# Mutating a nanobody against a Bartonella DUF2853 family protein

The target was a DUF2853 family protein from Bartonella.

Target sequence: MTNDLADIKLYDPNPDEAAIERLRHRLALVMKKQDASLVATSDPQELERVEKWVQDILGADEQSAKRSVLKVANMMSGDRRKSRMTFYYLIARQLNALHKI

Starting nanobody, numbered sequentially along the chain: EVQLVESGGGLVQPGRSLTLSCAASGSFNAYLVQGWYRQAPGKQRELVAAIGLLGTTYADSVKGRFTISRDNAKNSIYLQMNSLRPEDTALYYCARLIRSGGREDYWGQGTQVTVSS

All structures and binding outcomes described here were computed, not measured.

## Round 1: G55F

The sequence containing G55F was predicted to bind the target more loosely than the starting design. G55, in the binder's CDR2, had only grazed target P13, and with phenylalanine there the binder could not be placed reliably on the target. The ring may have lacked room, or the loop may have needed glycine's flexibility. The starting design remained the parent sequence, the best so far and the basis for the next mutation.

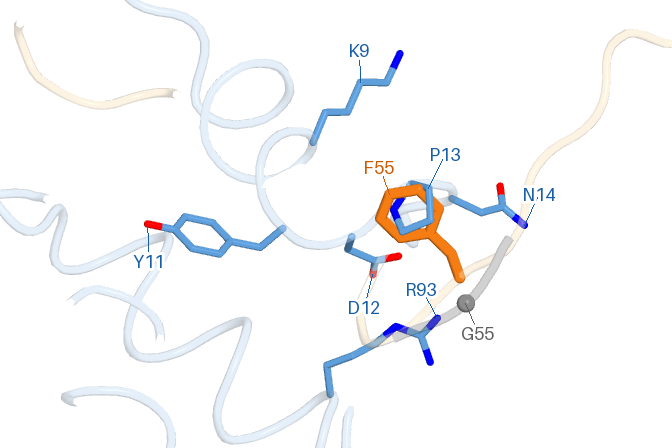
G55F overlaid on the parent pose near target Y11, D12, P13 and R93, with the old side chain in gray, the new one in orange and target residues in blue. Here and below, any dashes link polar atoms that lie close in one sampled model; the text goes by what most predictions agree on, which may be fewer bonds.

## Round 2: L32G and L53V

Together, L32G in CDR1 and L53V in CDR2 disfavored predicted binding. L32 had rested against target L10 and Y11, whereas L53 had made no consistent contact. The variant had no dependable binding geometry. Loss of the hydrophobic side chain at position 32 was a plausible cause, although the two effects could not be separated. Neither mutation was kept.

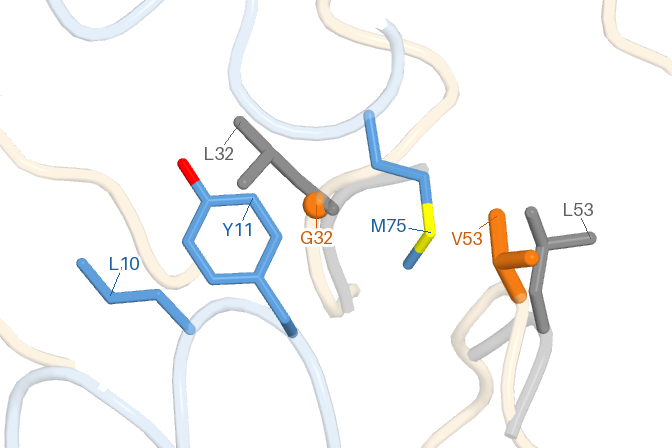
L32G and L53V with target L10, Y11 and M75.

## Round 3: T56Y

With T56Y in place, the binder was expected to bind less well than the parent sequence. This CDR2 threonine had lain at the rim of the interface, brushing target P13 and N14. No convincing complex emerged with tyrosine, and such light contacts did not explain the decline. Threonine stayed.

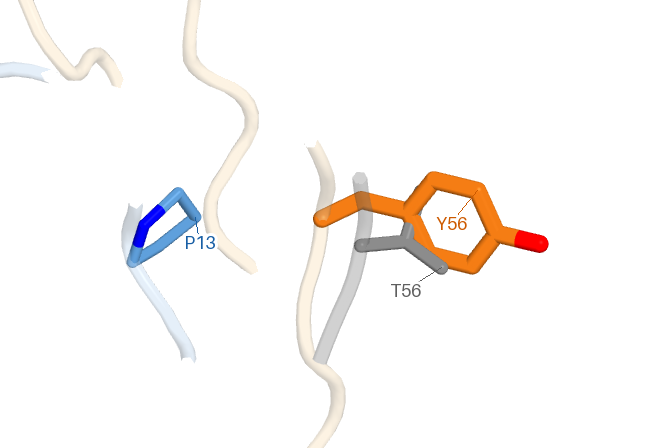
T56Y beside target P13.

## Round 4: L32Y

Once L32Y was in the sequence, predicted affinity was higher. Tyrosine preserved the leucine's packing against target L10 and Y11 and added a hydrogen bond to target D79, while binder L54 lost contact with target D12. A ring tipped with a hydroxyl probably suited this spot, where a hydrophobic patch bordered a carboxylate. The variant became the parent sequence.

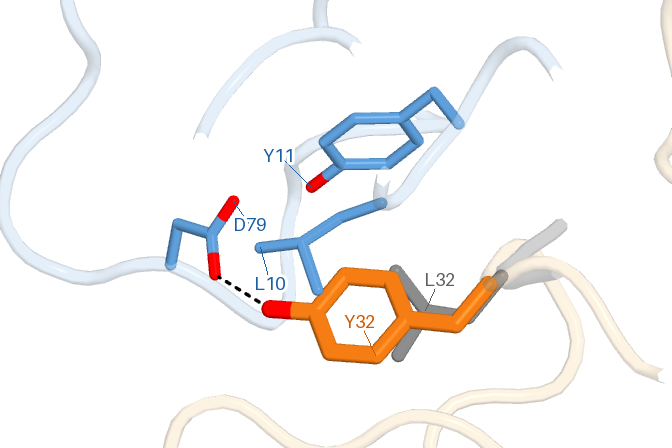
L32Y with target L10, Y11 and D79.

## Round 5: V33A

The V33A variant's computed binding was far weaker than that of the parent sequence. V33, in CDR1, had formed a main-chain hydrogen bond with target L10 and nestled against the target stretch from L10 to P13. Alanine gave no reliable pose. Since it retained the same backbone groups, the result suggested that valine's branched side chain was needed to seat this segment. The mutation was dropped.

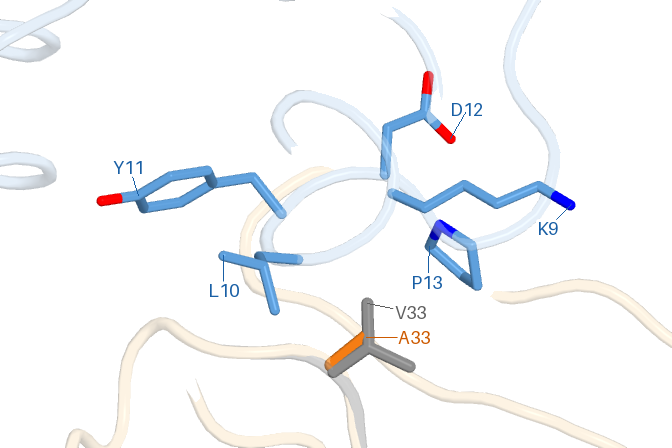
V33A alongside target residues K9 to P13.

## Round 6: R99I

R99I brought a large loss of predicted affinity. In the parent sequence, this CDR3 arginine had formed salt bridges with target D7 and D79 and leaned on target L10. Isoleucine offered hydrocarbon surface but no charge to pair with the aspartates, which probably contributed to the lack of a well-defined complex. Arginine was retained.

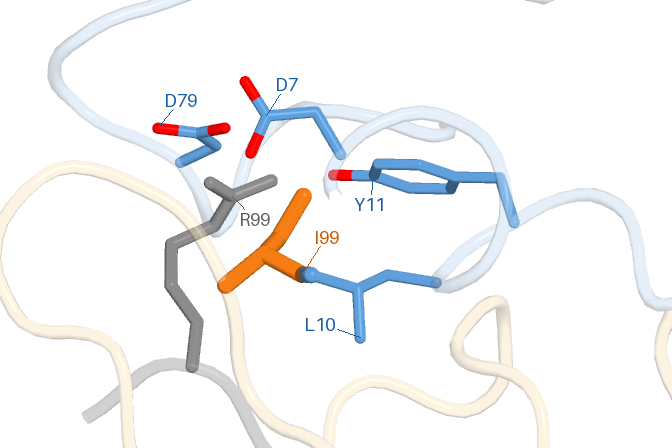
R99I with target D7, L10, Y11 and D79.

## Round 7: L53G

The sequence containing L53G was modelled as binding more tightly than the parent sequence, in which L53 had come to lie against target M75. Glycine exchanged that contact for a main-chain hydrogen bond with target Y11. Elsewhere, binder N29 gained a hydrogen bond to target Y11 and binder L54 reached target L90, while binder Y31 lost its hydrogen bond to target N74.

Removing the side chain apparently let the CDR2 backbone turn or move closer to the target, which may have been worth more than the lost packing. L53G joined L32Y in the parent sequence.

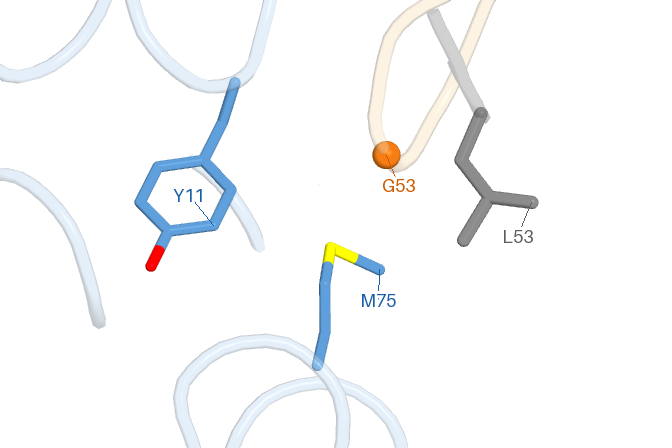
L53G with target Y11 and M75.

## Round 8: Y32F and G52I

The combination of Y32F and G52I strongly disfavored predicted binding. Phenylalanine lacked the hydroxyl that had linked binder Y32 to target D79. Isoleucine added branched bulk in CDR2, where G52 had only skimmed target Y11 and P13. Either change could have left the binder without a credible pose, and both were discarded.

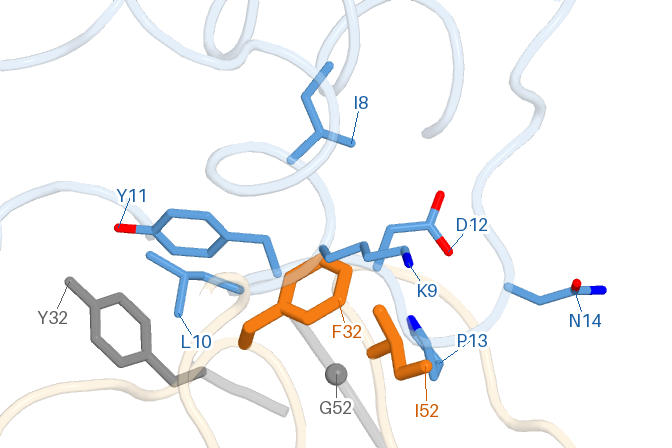
Y32F and G52I overlaid on the parent pose, with target residues I8 to N14.

## Round 9: Y32L

With Y32L restoring the original residue, the binder was expected to bind less well. Leucine still met target L10 and Y11, but the tyrosine's packing and hydrogen bond with target D79 were gone. This mirrored round 4 and suggested that reaching the aspartate still mattered after the change in CDR2. The parent sequence kept Y32.

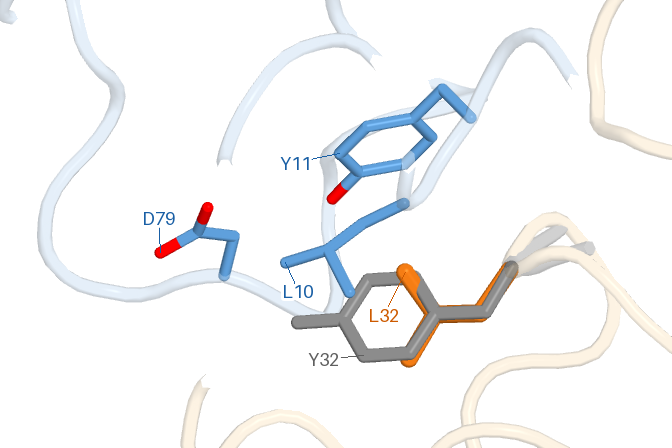
Y32L with target L10, Y11 and D79.

## Round 10: Y32E and A50K

Once Y32E and A50K were introduced, predicted affinity was much lower, and no trustworthy complex was obtained. Glutamate replaced the hydrogen-bond partner of target D79 with a like charge. Lysine put a long, charged chain in CDR2, where A50 had scarcely reached target P13. Repulsion and crowding were both possible, but neither was tested alone. The pair was rejected.

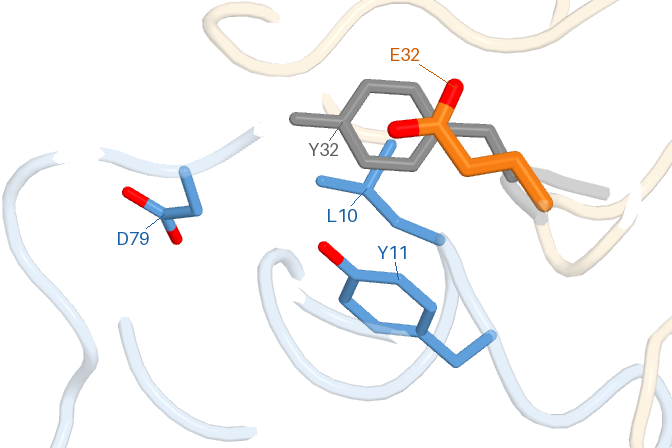
Y32E with target L10, Y11 and D79.

## Round 11: L54W

The L54W variant's modelled binding was weaker than that of the parent sequence. L54, in CDR2, had fitted against the target's helical residues M75, L90, R93 and Q94, with its backbone hydrogen-bonded to R93. Tryptophan kept only the M75 contact, suggesting that the larger indole did not settle into that site in this sequence. The parent sequence was unchanged.

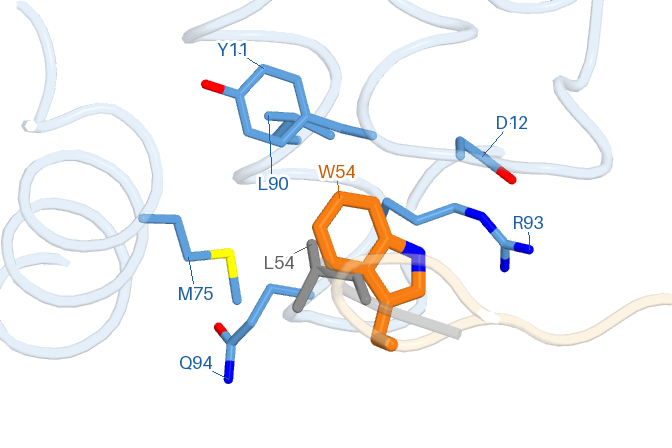
L54W with target Y11, D12, M75, L90, R93 and Q94.

## Round 12: Y32N

Y32N led to a loss of predicted affinity. Asparagine touched target L10 and hydrogen-bonded to its backbone, and binder N29 gained a bond to the backbone of target M75. However, the tyrosine's contacts with target Y11 and D79 disappeared. The new hydrogen bonds seemingly could not replace the ring's surface and reach, and the mutation was set aside.

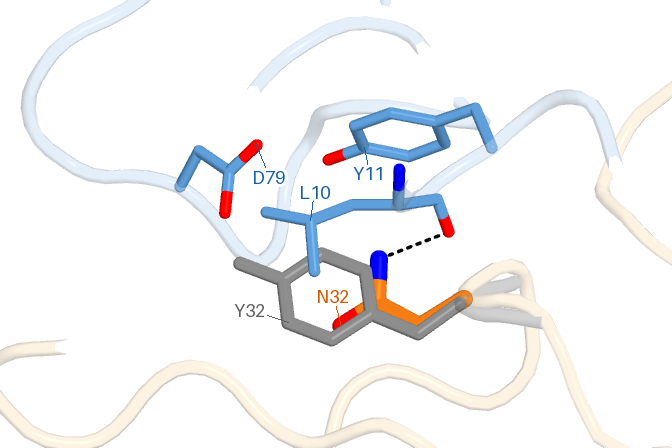
Y32N with target L10, Y11 and D79.

## Round 13: F28V and L54W

The sequence containing F28V and L54W was predicted to bind more tightly than the parent sequence. Like the leucine before it, W54 contacted target M75, L90 and R93 and bonded to R93 through its backbone. It also packed against target Y11 and V72, formed a main-chain hydrogen bond with Y11, and hydrogen-bonded to target Q94, where leucine had simply packed.

Because L54W alone had lowered predicted affinity in the same parent sequence, the difference lay with F28V. Yet neither residue at this CDR1 position made steady contact with the target, so the contacts did not reveal how it acted. The smaller valine may have let the loops shift enough to seat the indole, although F28V was not tried alone. Both mutations were carried forward.

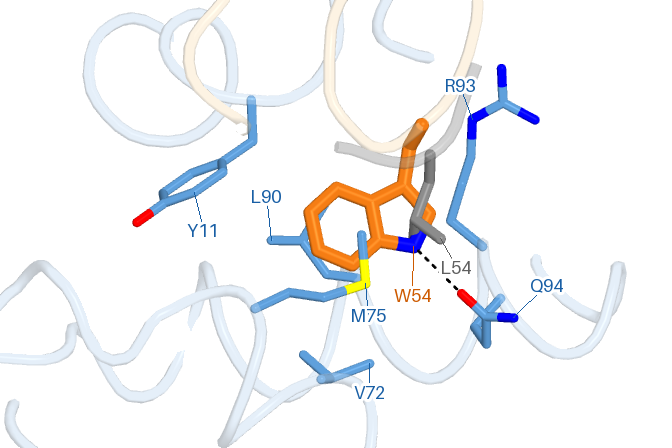
L54W with target Y11, V72, M75, L90, R93 and Q94.

## Round 14: V33A

V33A, repeated in the new parent sequence, strongly disfavored predicted binding. Valine had still covered target L10 to P13 and paired with the L10 backbone, and alanine again left the binder's position uncertain. The broader contacts of binder W54 apparently could not compensate. V33 stayed.

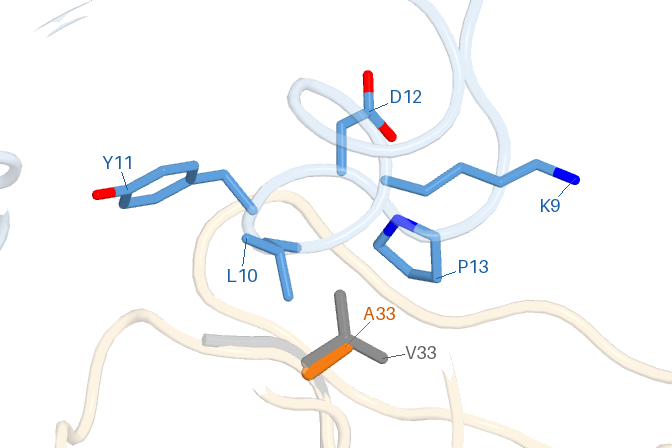
V33A with target K9, L10, Y11, D12 and P13.

## Round 15: Y31W

With Y31W in CDR1, the binder was expected to bind far less well. Tryptophan lay against target Y11 and M75, just as tyrosine had. The losses appeared at binder W54, which gave up its packing on target Y11 and its backbone hydrogen bonds to target Y11 and R93. Since both binder positions shared target neighbors, the larger ring may have nudged W54 out of place. The mutation was not kept.

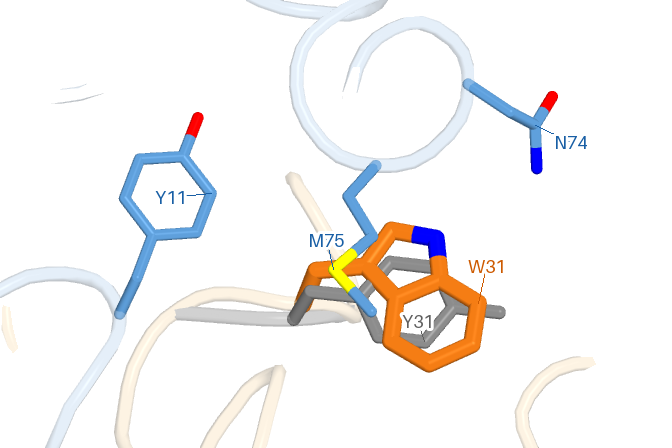
Y31W with target Y11, N74 and M75.

## Round 16: G53Y and R99I

Once G53Y and R99I were in the sequence, computed affinity was much lower. Y53 touched target M75 but lacked the glycine's main-chain bond with target Y11. I99 sat against target L10, Y11 and D79, without the arginine's salt bridges to D7 and D79.

CDR1 changed as well: binder N29 and Y31 lost their contacts with target Y11, and binder Y32 left target L10, although Y31 gained a hydrogen bond to target K71. Rounds 6 and 7 suggested that both mutations could have contributed. Neither was retained.

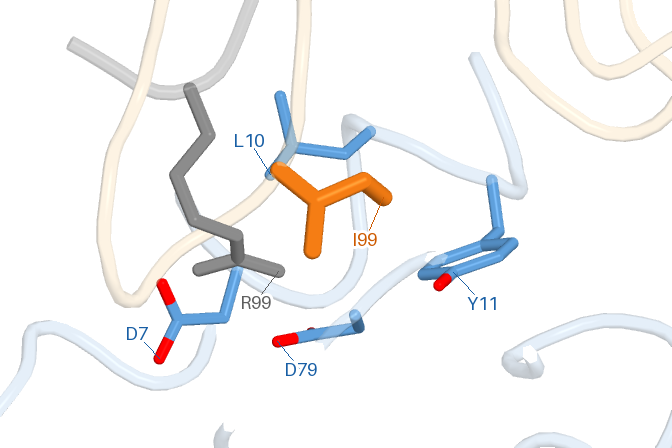
R99I beside target D7, L10, Y11 and D79.

## Round 17: Y32N

The Y32N variant's predicted binding was this time far weaker than that of the parent sequence. Asparagine made only glancing contact with target L10 and Y11 and lost the bond to target D79. Binder N29 switched its hydrogen bond from target Y11 to the backbone of target M75, and binder Y31 also left Y11. Y32, which was kept, may therefore have helped position its CDR1 neighbors.

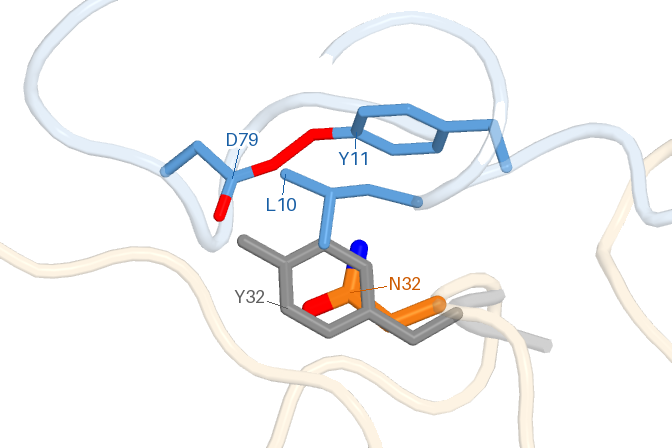
Y32N beside target L10, Y11 and D79.

## Round 18: I51Y

I51Y produced a large drop in predicted affinity. I51, at the start of CDR2, had made only marginal contact with target P13, too little to explain why the variant had no reliable pose. This residue commonly faces a nanobody's core, so tyrosine may have disturbed the loop's support. Isoleucine remained.

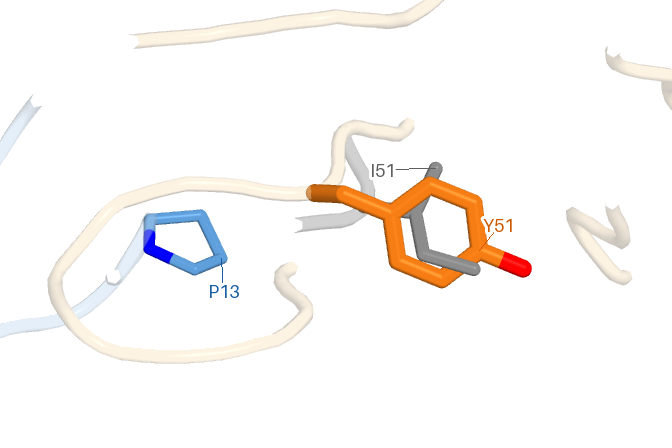
I51Y overlaid on the parent pose near target P13.

## Round 19: Y31L

The sequence containing Y31L was predicted to bind much more loosely. Y31 had rested on target Y11 and M75, and leucine yielded no convincing complex. Taken with Y31W, this suggested that the site suited tyrosine's particular size and shape, and that hydrophobicity alone was insufficient. The mutation was discarded.

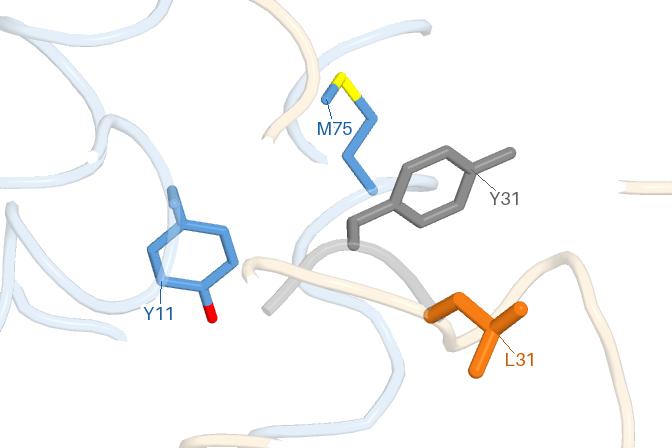
Y31L with target Y11 and M75.

## The final design: F28V, L32Y, L53G and L54W

The best design carried these four mutations. It was predicted to bind far better than the starting nanobody, with moderate confidence in the modelled interface.

Final sequence: EVQLVESGGGLVQPGRSLTLSCAASGSVNAYYVQGWYRQAPGKQRELVAAIGGWGTTYADSVKGRFTISRDNAKNSIYLQMNSLRPEDTALYYCARLIRSGGREDYWGQGTQVTVSS

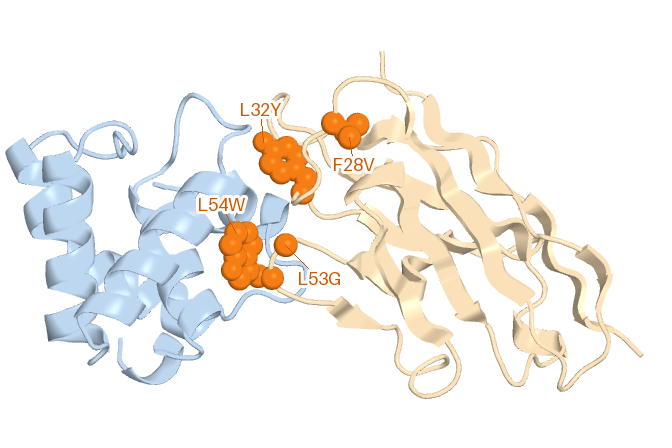
The final complex, with the target in pale blue, the binder in pale orange and the side chains that differ from the start as orange spheres.

## What this target wants from a binder

The predictions favored a binder that surrounded target L10 to P13 and hydrogen-bonded to the backbone there through binder positions 33, 53 and 54. In CDR1, they preferred a branched valine at 33, a tyrosine at 31 against target Y11 and M75, and a tyrosine at 32 that could both pack and bond to target D79. In CDR2, they favored glycine at 53 and a large hydrophobic residue at 54 against the target helices, with tryptophan surpassing leucine only alongside F28V. In CDR3, L97 rested on target L10, and a positively charged R99 was favored opposite target D7 and D79.

The predictions argued against trimming binder positions 32 or 33, replacing Y31 with tryptophan or leucine, exchanging the charge at 99 for isoleucine, and placing aromatic bulk at 51, 55 or 56. Larger residues at 50 and 52 and an acid at 32 also appeared unfavorable, but were examined only in double mutants.